Student: A lone tyrosine sits among the many charged side chains of this site on SarZ, an HTH-type transcriptional regulator. The target sequence is: MSEREWEYPYDLFIKSMAQKIRNINDKKLKEYNLSSSQASLLELLERGIRNDEEITRKVMEKVLKLKGPSITNLINGLKSKDYIIRSTGVNDARTFQIEITPKGYQLVREMEEVFEETEQQMLKGMTEEEKKTFLDLLIRAYKNLGGD

The starting design, an 83-residue minibinder, is: STPRRRLNRLIEDLIGLFMEAVMATRKKAAKKGKSKEYNAKIKKIRKKYRKQLKKAKDKGSPALVKKVFAKYHGQVKALYASI

In silico complex, binder last:
């Protein structure tokens, strides 16, 4: 059937899939009463801890593409829900110190399950060989665009 | 893949348990008016744990991840008992 021609089909589908993945994930995460930005901040903090990397305010601003007051609001929101705490009591704590609570780690686990479920939905019906090829080609295209 | 995801889930579970011990110790120290002393000790243990955990994770060894957890979780438990 389709007699339609896409002028830039790879650009079209990459952008469209990115938006669909975000929308699906946001719907699934709604039950946790968590904004997309709050989820991204929590995920960034967990990754820093897991990799023994310091996550500064400037890193948060750069990665999340938000300004300082917005970062402060996200931190306060996560803190009010007991997903994080600020570490104080050491004089060197004049540096920014955030820790993830046990409740926060539980939420990270639940978020990862949502992301995994969405990924499985996207790949439904593909063979293991098709999945491998798809991933290899995506990585190659990513690197062609300056990805590391 | 499934083995990488299982290792990451193990790490998350064990860090969660470690943080339970950390928060219990902080609460007990605060009740006894010893927060400054004990928070400094906890920070030192946590810094070492994060560093050694990353090494265990990079080696892909669930056994080493568990061993590192047992060591530093034990140190926090001992600190709790000392209050």
């Amino acid at each position: 059937m389709s007699e339609r021609e896409w002028e830039y089909p790879y650009d079209l589908f990459i952008k469209s899939m990115a938006q669909k993945i975000r929308n699906i994930n946001d719907k699934k995460l709604k039950e946790y009463n968590l904004s997309s930005s709050q989820a991204s901040l929590l995920e960034l903090l967990e990754r820093g801890i897991r990799n023994d990397e310091e996550i500064t305010r400037k890193v948060m601003e750069k990665v999340l593409k938000l300004k300082g007051p917005s970062i402060t609001n996200l931190i306060n929101g996560l803190k009010s829900k007991d997903y994080i705490i600020r570490s104080t009591g050491v004089n060197d704590a004049r540096t920014f110190q955030i820790e993830i609570t046990p409740k926060g780690y539980q939420l990270v686990r639940e978020m990862e399950e949502v992301f995994e479920e969405t990924e499985q939905q996207m790949l439904k019906g593909m063979t293991e060989e098709e999945k491998k090829t798809f991933l290899d080609l995506l990585i190659r295209a990513y690197k062609n665009l300056g990805g590391d | 893949s499934t083995p990488r995801r299982r290792l990451n889930r193990l790490i998350e579970d064990l860090i969660g348990l470690f943080m339970e011990a950390v928060m219990a110790t902080r609460k007990k120290a605060a009740k006894k008016g010893k927060s400054k002393e004990y928070n400094a000790k906890i920070k030192k243990i946590r810094k070492k744990y994060r560093k050694q955990l990353k090494k265990a994770k990079d080696k892909g060894s669930p056994a080493l991840v568990k061993k590192v957890f047992a060591k530093y979780h034990g140190q926090v438990k001992a600190l709790y008992a000392s209050i």

What kind of evidence is there on its variants?

Tutor: Nothing here is assayed; the structures and all effects on binding are a model's predictions. Each step is compared with the working design, the best one so far.

Student: The first step puts R50M and K54N into the binder's second helix. What happens?

Tutor: Predicted affinity falls. Two positive side chains become neutral, but neither the start nor the variant has a reliable placement on the target, so no contact explains the loss.

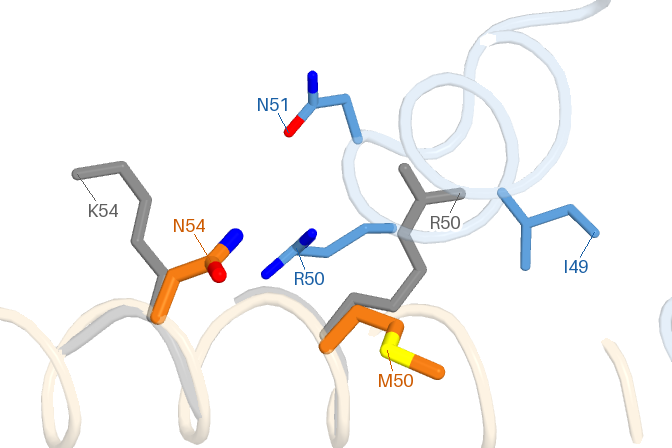
Binder mutations R50M and K54N near target I49, R50 and N51, with the old binder laid onto the new pose, old side chains gray, new ones orange and target residues blue. Throughout, dashed lines are the polar contacts of just the one model drawn; the text goes by what most predictions agree on, which may be fewer bonds.

Student: What about D13Q in the first helix, with K43W in the second?

Tutor: The calculation disfavors the pair. An acid becomes an amide and a lysine becomes a bulky aromatic, but the binding mode stays uncertain, and neither mutation can be singled out.

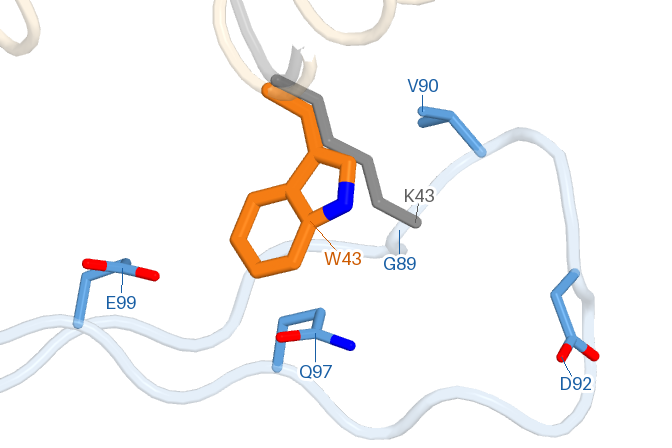
Binder mutation K43W with target G89, V90, D92, Q97 and E99.

Student: And R9E with K57G?

Tutor: That is predicted to be deleterious. It reverses a charge on the first helix and puts glycine in the second. Glycine can loosen a helix, though without a dependable pose this is only conjecture.

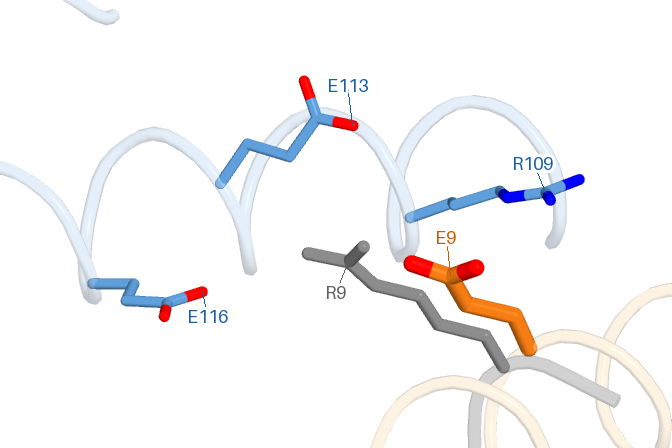
Binder mutation R9E with target R109, E113 and E116.

Student: Suppose the first helix takes R9Q and M23N.

Tutor: Predicted affinity falls again. Amides replace a positive charge and a hydrophobic side chain, and the docking remains too uncertain to show which matters.

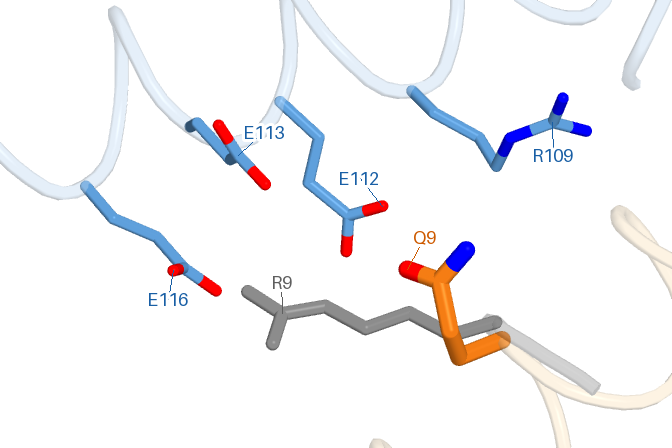
Binder mutation R9Q with target R109, E112, E113 and E116.

Student: How does E12I fare alone?

Tutor: It is expected to reduce affinity. A branched hydrocarbon replaces an acid on the first helix, with no trustworthy contacts before or after to say why that hurts. The start remains the working design.

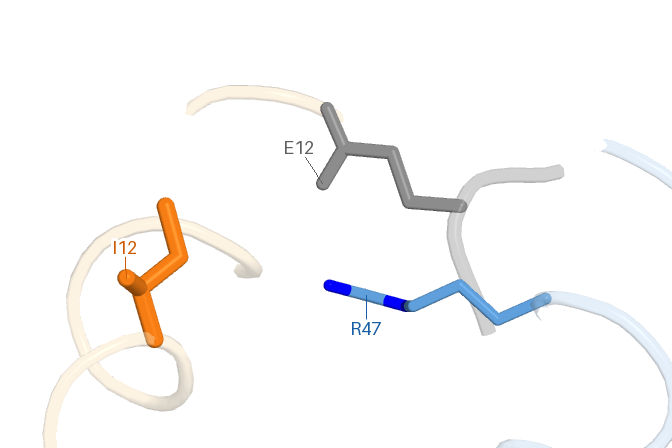
Binder mutation E12I near target R47, with the old binder laid onto the new pose.

Student: What does R46I do in the second helix?

Tutor: Predicted affinity rises sharply, and the binder now takes a well-defined pose. Yet its I46 only grazes target E99, too little to explain the gain. Perhaps losing the long arginine lets the helices settle differently. R46I is carried forward.

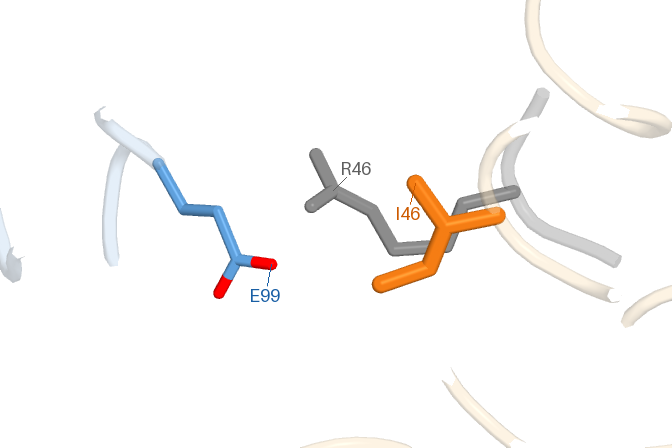
Binder mutation R46I with target E99.

Student: Next come E12D and I15N, both in the first helix.

Tutor: The modelled interface improves greatly. Binder E12 lies close to the like charges of target E46 and E112. The shorter D12 still does, but it also rests against target E46 and Y105, the tyrosine you noticed. Binder N15 lies against Y105, as I15 does. Elsewhere, binder E20 loses its packing on target P102, and binder R50 its salt bridge to target D52.

Compact polar side chains may fit better around the tyrosine, though the credit cannot be divided between them. Both join the working design.

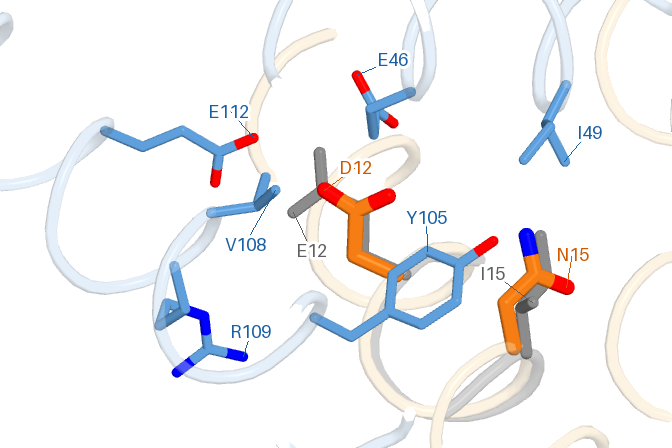
Binder mutations E12D and I15N with target E46, I49, Y105, V108, R109 and E112.

Student: On that same helix, what follows from I11A and G16Q?

Tutor: The modelled interface deteriorates, so neither is kept. Binder I11 leans on target R50, while the small alanine holds no lasting contact. Q16 presses on target P102 and Y105, which glycine only brushes, and binder E20 regains its packing on P102. However, binder D12 comes off Y105, and binder K57 lies near the like charge of target R50. Either the trimmed isoleucine or crowding by glutamine could be responsible.

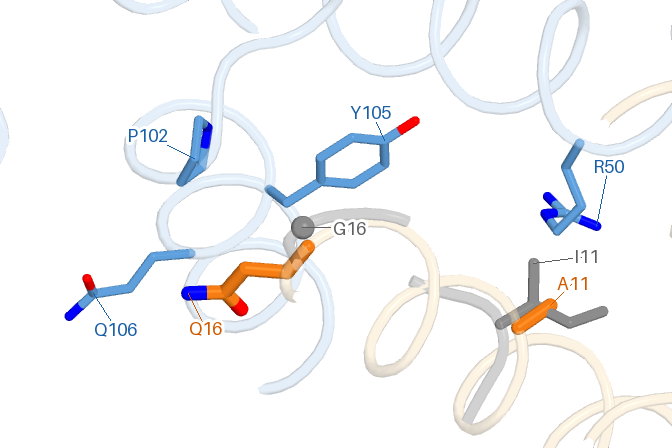
Binder mutations G16Q and I11A with target R50, P102, Y105 and Q106.

Student: What about N8W in the first helix and I46K in the second?

Tutor: Together they are predicted to be neutral. Tryptophan lies against target R50, as asparagine does, and K46 turns a faint touch with target E99 into a salt bridge. Binder S1 gains a backbone hydrogen bond to target E116, and binder R50 pairs with target D52, but binder I11 leaves target R50. Exposed polar pairs often yield little because they must shed water, which may apply here. The working design stands.

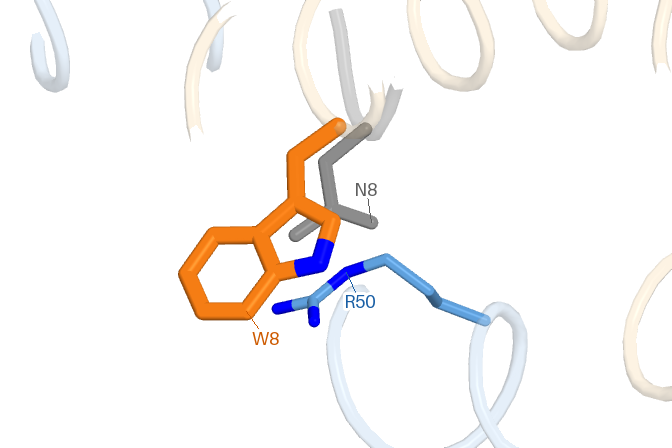
Binder mutation N8W with target R50.

Student: And N15F with E20D, in the first helix?

Tutor: Predicted affinity falls steeply. In the working design, N15 sits against target Y105 and E20 skims target P102; the variant can no longer be placed reliably. A phenyl ring may be too large beside the tyrosine, but the shortened acid could also contribute. Both are dropped.

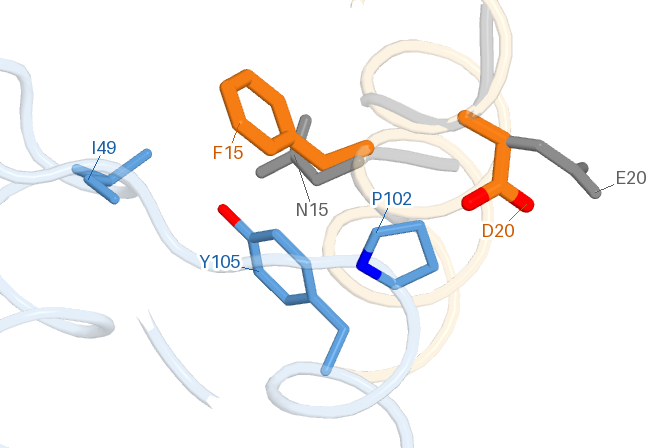
Binder mutations N15F and E20D near target I49, P102 and Y105, with the variant laid onto the earlier design's pose.

Student: What happens with D13G alone?

Tutor: Predicted affinity holds about level. Binder D13 forms a salt bridge with target R109, whereas glycine hardly reaches it. That bridge therefore appears dispensable, though with nothing gained D13 stays.

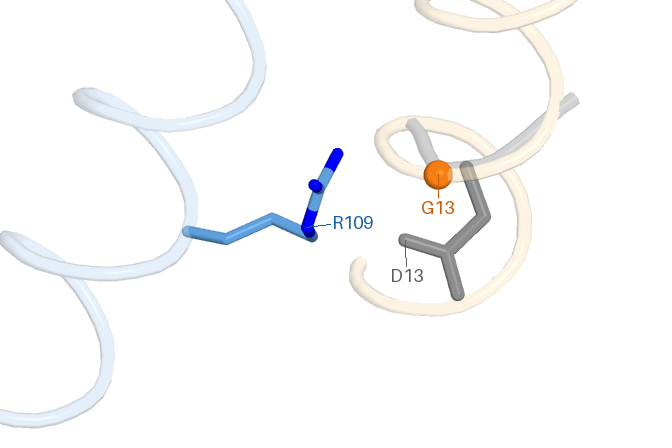
Binder mutation D13G with target R109.

Student: Back on the second helix, how does K57N do?

Tutor: The calculation neither favors nor disfavors it, and it is not adopted. Binder K57 lies along target R50 and N51 and hydrogen-bonds to N51. Asparagine keeps the bond but gives up the packing, while binder R4 comes near the like charge of target R50. The lysine's length and charge seem unnecessary.

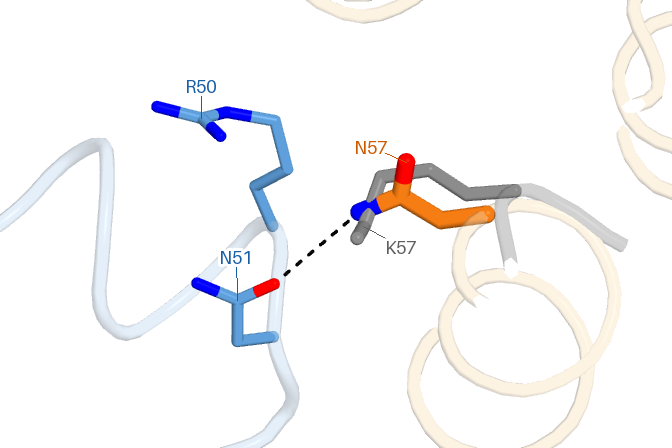
Binder mutation K57N with target R50 and N51.

Student: What of M23L together with I46H?

Tutor: This step is predicted to be neutral and is set aside. Binder M23, on the first helix, nestles against target I85, T101 and P102, while leucine only brushes I85 and P102. H46 grazes target E99 as isoleucine does, and binder R50 regains its bridge to target D52, possibly offsetting the looser packing. Since lysine and histidine both appear at binder position 46 in neutral variants, the earlier gain may owe more to removing arginine than to adding isoleucine.

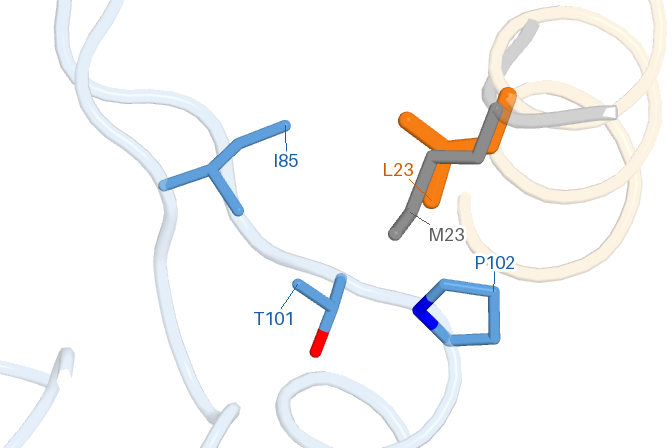
Binder mutation M23L with target I85, T101 and P102.

Student: And if the mutation is K57L?

Tutor: Little change in affinity is expected, so K57 stays. Leucine keeps the packing on target R50 but loses both packing and hydrogen bond with target N51, and binder D12 slips off target Y105. Taken with K57N, this suggests that neither of the lysine's interactions is essential by itself.

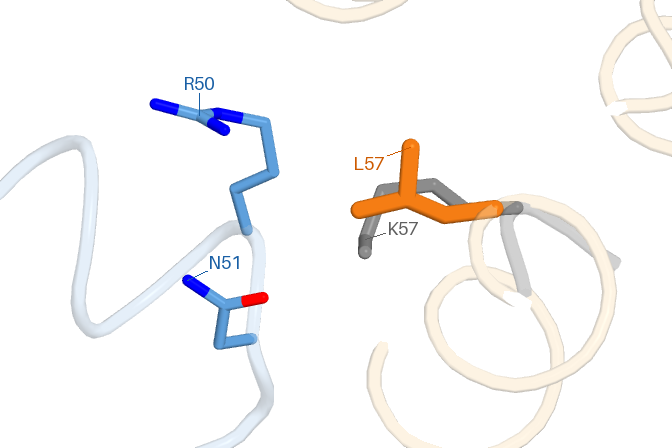
Binder mutation K57L with target R50 and N51.

Student: How about E20Q?

Tutor: Predicted affinity is essentially unchanged. Acid and amide alike just skim target P102, so the charge probably matters little at this edge of the interface. The working design keeps E20.

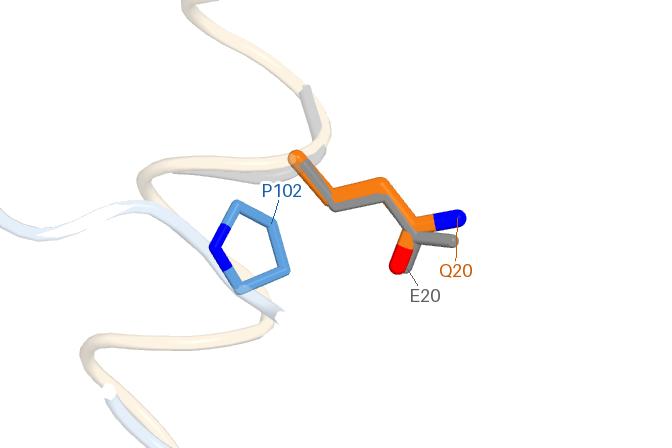
Binder mutation E20Q with target P102.

Student: What do S1T, at the binder's N-terminal loop, and R9E do together?

Tutor: They come out neutral in the calculation and are not retained. Threonine loses serine's faint contact with target E116. Binder R9 bridges to E116 and lies against target R109 despite their like charges. E9 still lies against R109, but now faces the acids of target E112 and E116. Binder D12 also shifts its packing from target Y105 to R109. On such a mixed patch, either charge plausibly meets both attraction and repulsion.

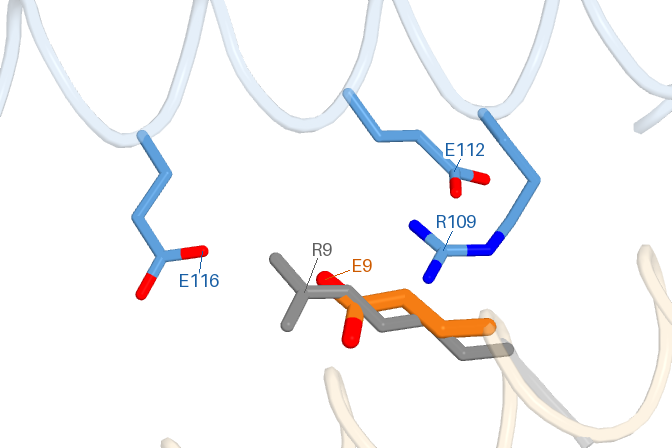
Binder mutation R9E with target R109, E112 and E116.

Student: And N8Y with E20K?

Tutor: The modelled interface neither improves nor deteriorates, leaving the working design as it is. Tyrosine rests on target R50 as asparagine does, and lysine is as marginal at target P102 as glutamate. As with tryptophan, an aromatic ring at binder position 8 brings no evident advantage.

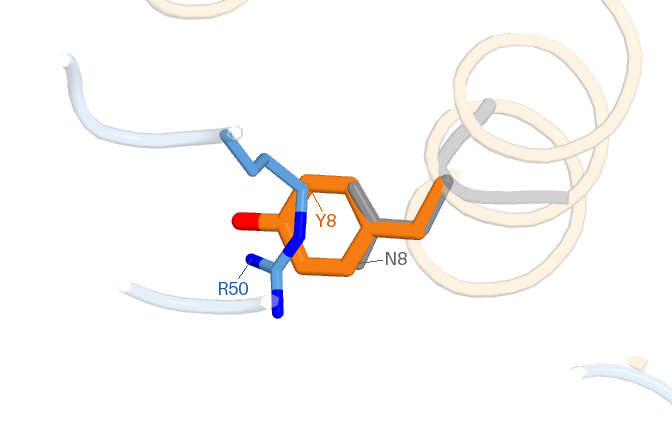
Binder mutation N8Y with target R50.

Student: Which design comes out best overall?

Tutor: The one carrying E12D, I15N and R46I, with a confidently modelled interface and predicted affinity far above the start. Its sequence is: STPRRRLNRLIDDLNGLFMEAVMATRKKAAKKGKSKEYNAKIKKIIKKYRKQLKKAKDKGSPALVKKVFAKYHGQVKALYASI

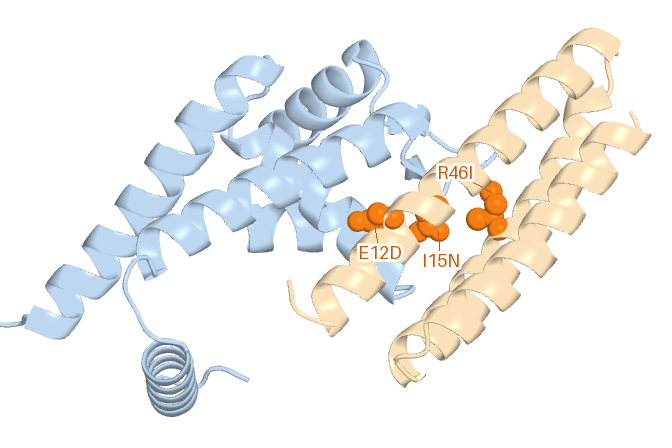
The whole final complex, with the target pale blue, the binder pale orange and the side chains that differ from the start as orange spheres.

Student: So what does this target want from a binder?

Tutor: The predictions favor an interface carried mainly by the first helix. At its center, binder D12 and N15 meet target Y105, while binder N8 and I11 rest on target R50. Binder M19 and M23 supply hydrophobic packing around target P102. At either end, binder R5 bridges to target E116 and E119, and binder R26 to target E99, although R5, M19 and R26 are never varied. From the second helix, binder R50, K54 and K57 cover the target stretch from I49 to D52.

The clearest predicted preferences are for short polar side chains at binder positions 12 and 15, taken as a pair, and for replacing arginine at 46, where isoleucine serves. Positions 8, 9, 13 and 57 accept some quite different side chains once the pose is established, position 20 accepts glutamine or lysine, and extra salt bridges bring no assured gain. The predictions argue against combining a large aromatic at 15 with aspartate at 20, and against trimming I11 while enlarging G16. Both pairs add bulk beside target Y105, where compact side chains look the safer choice.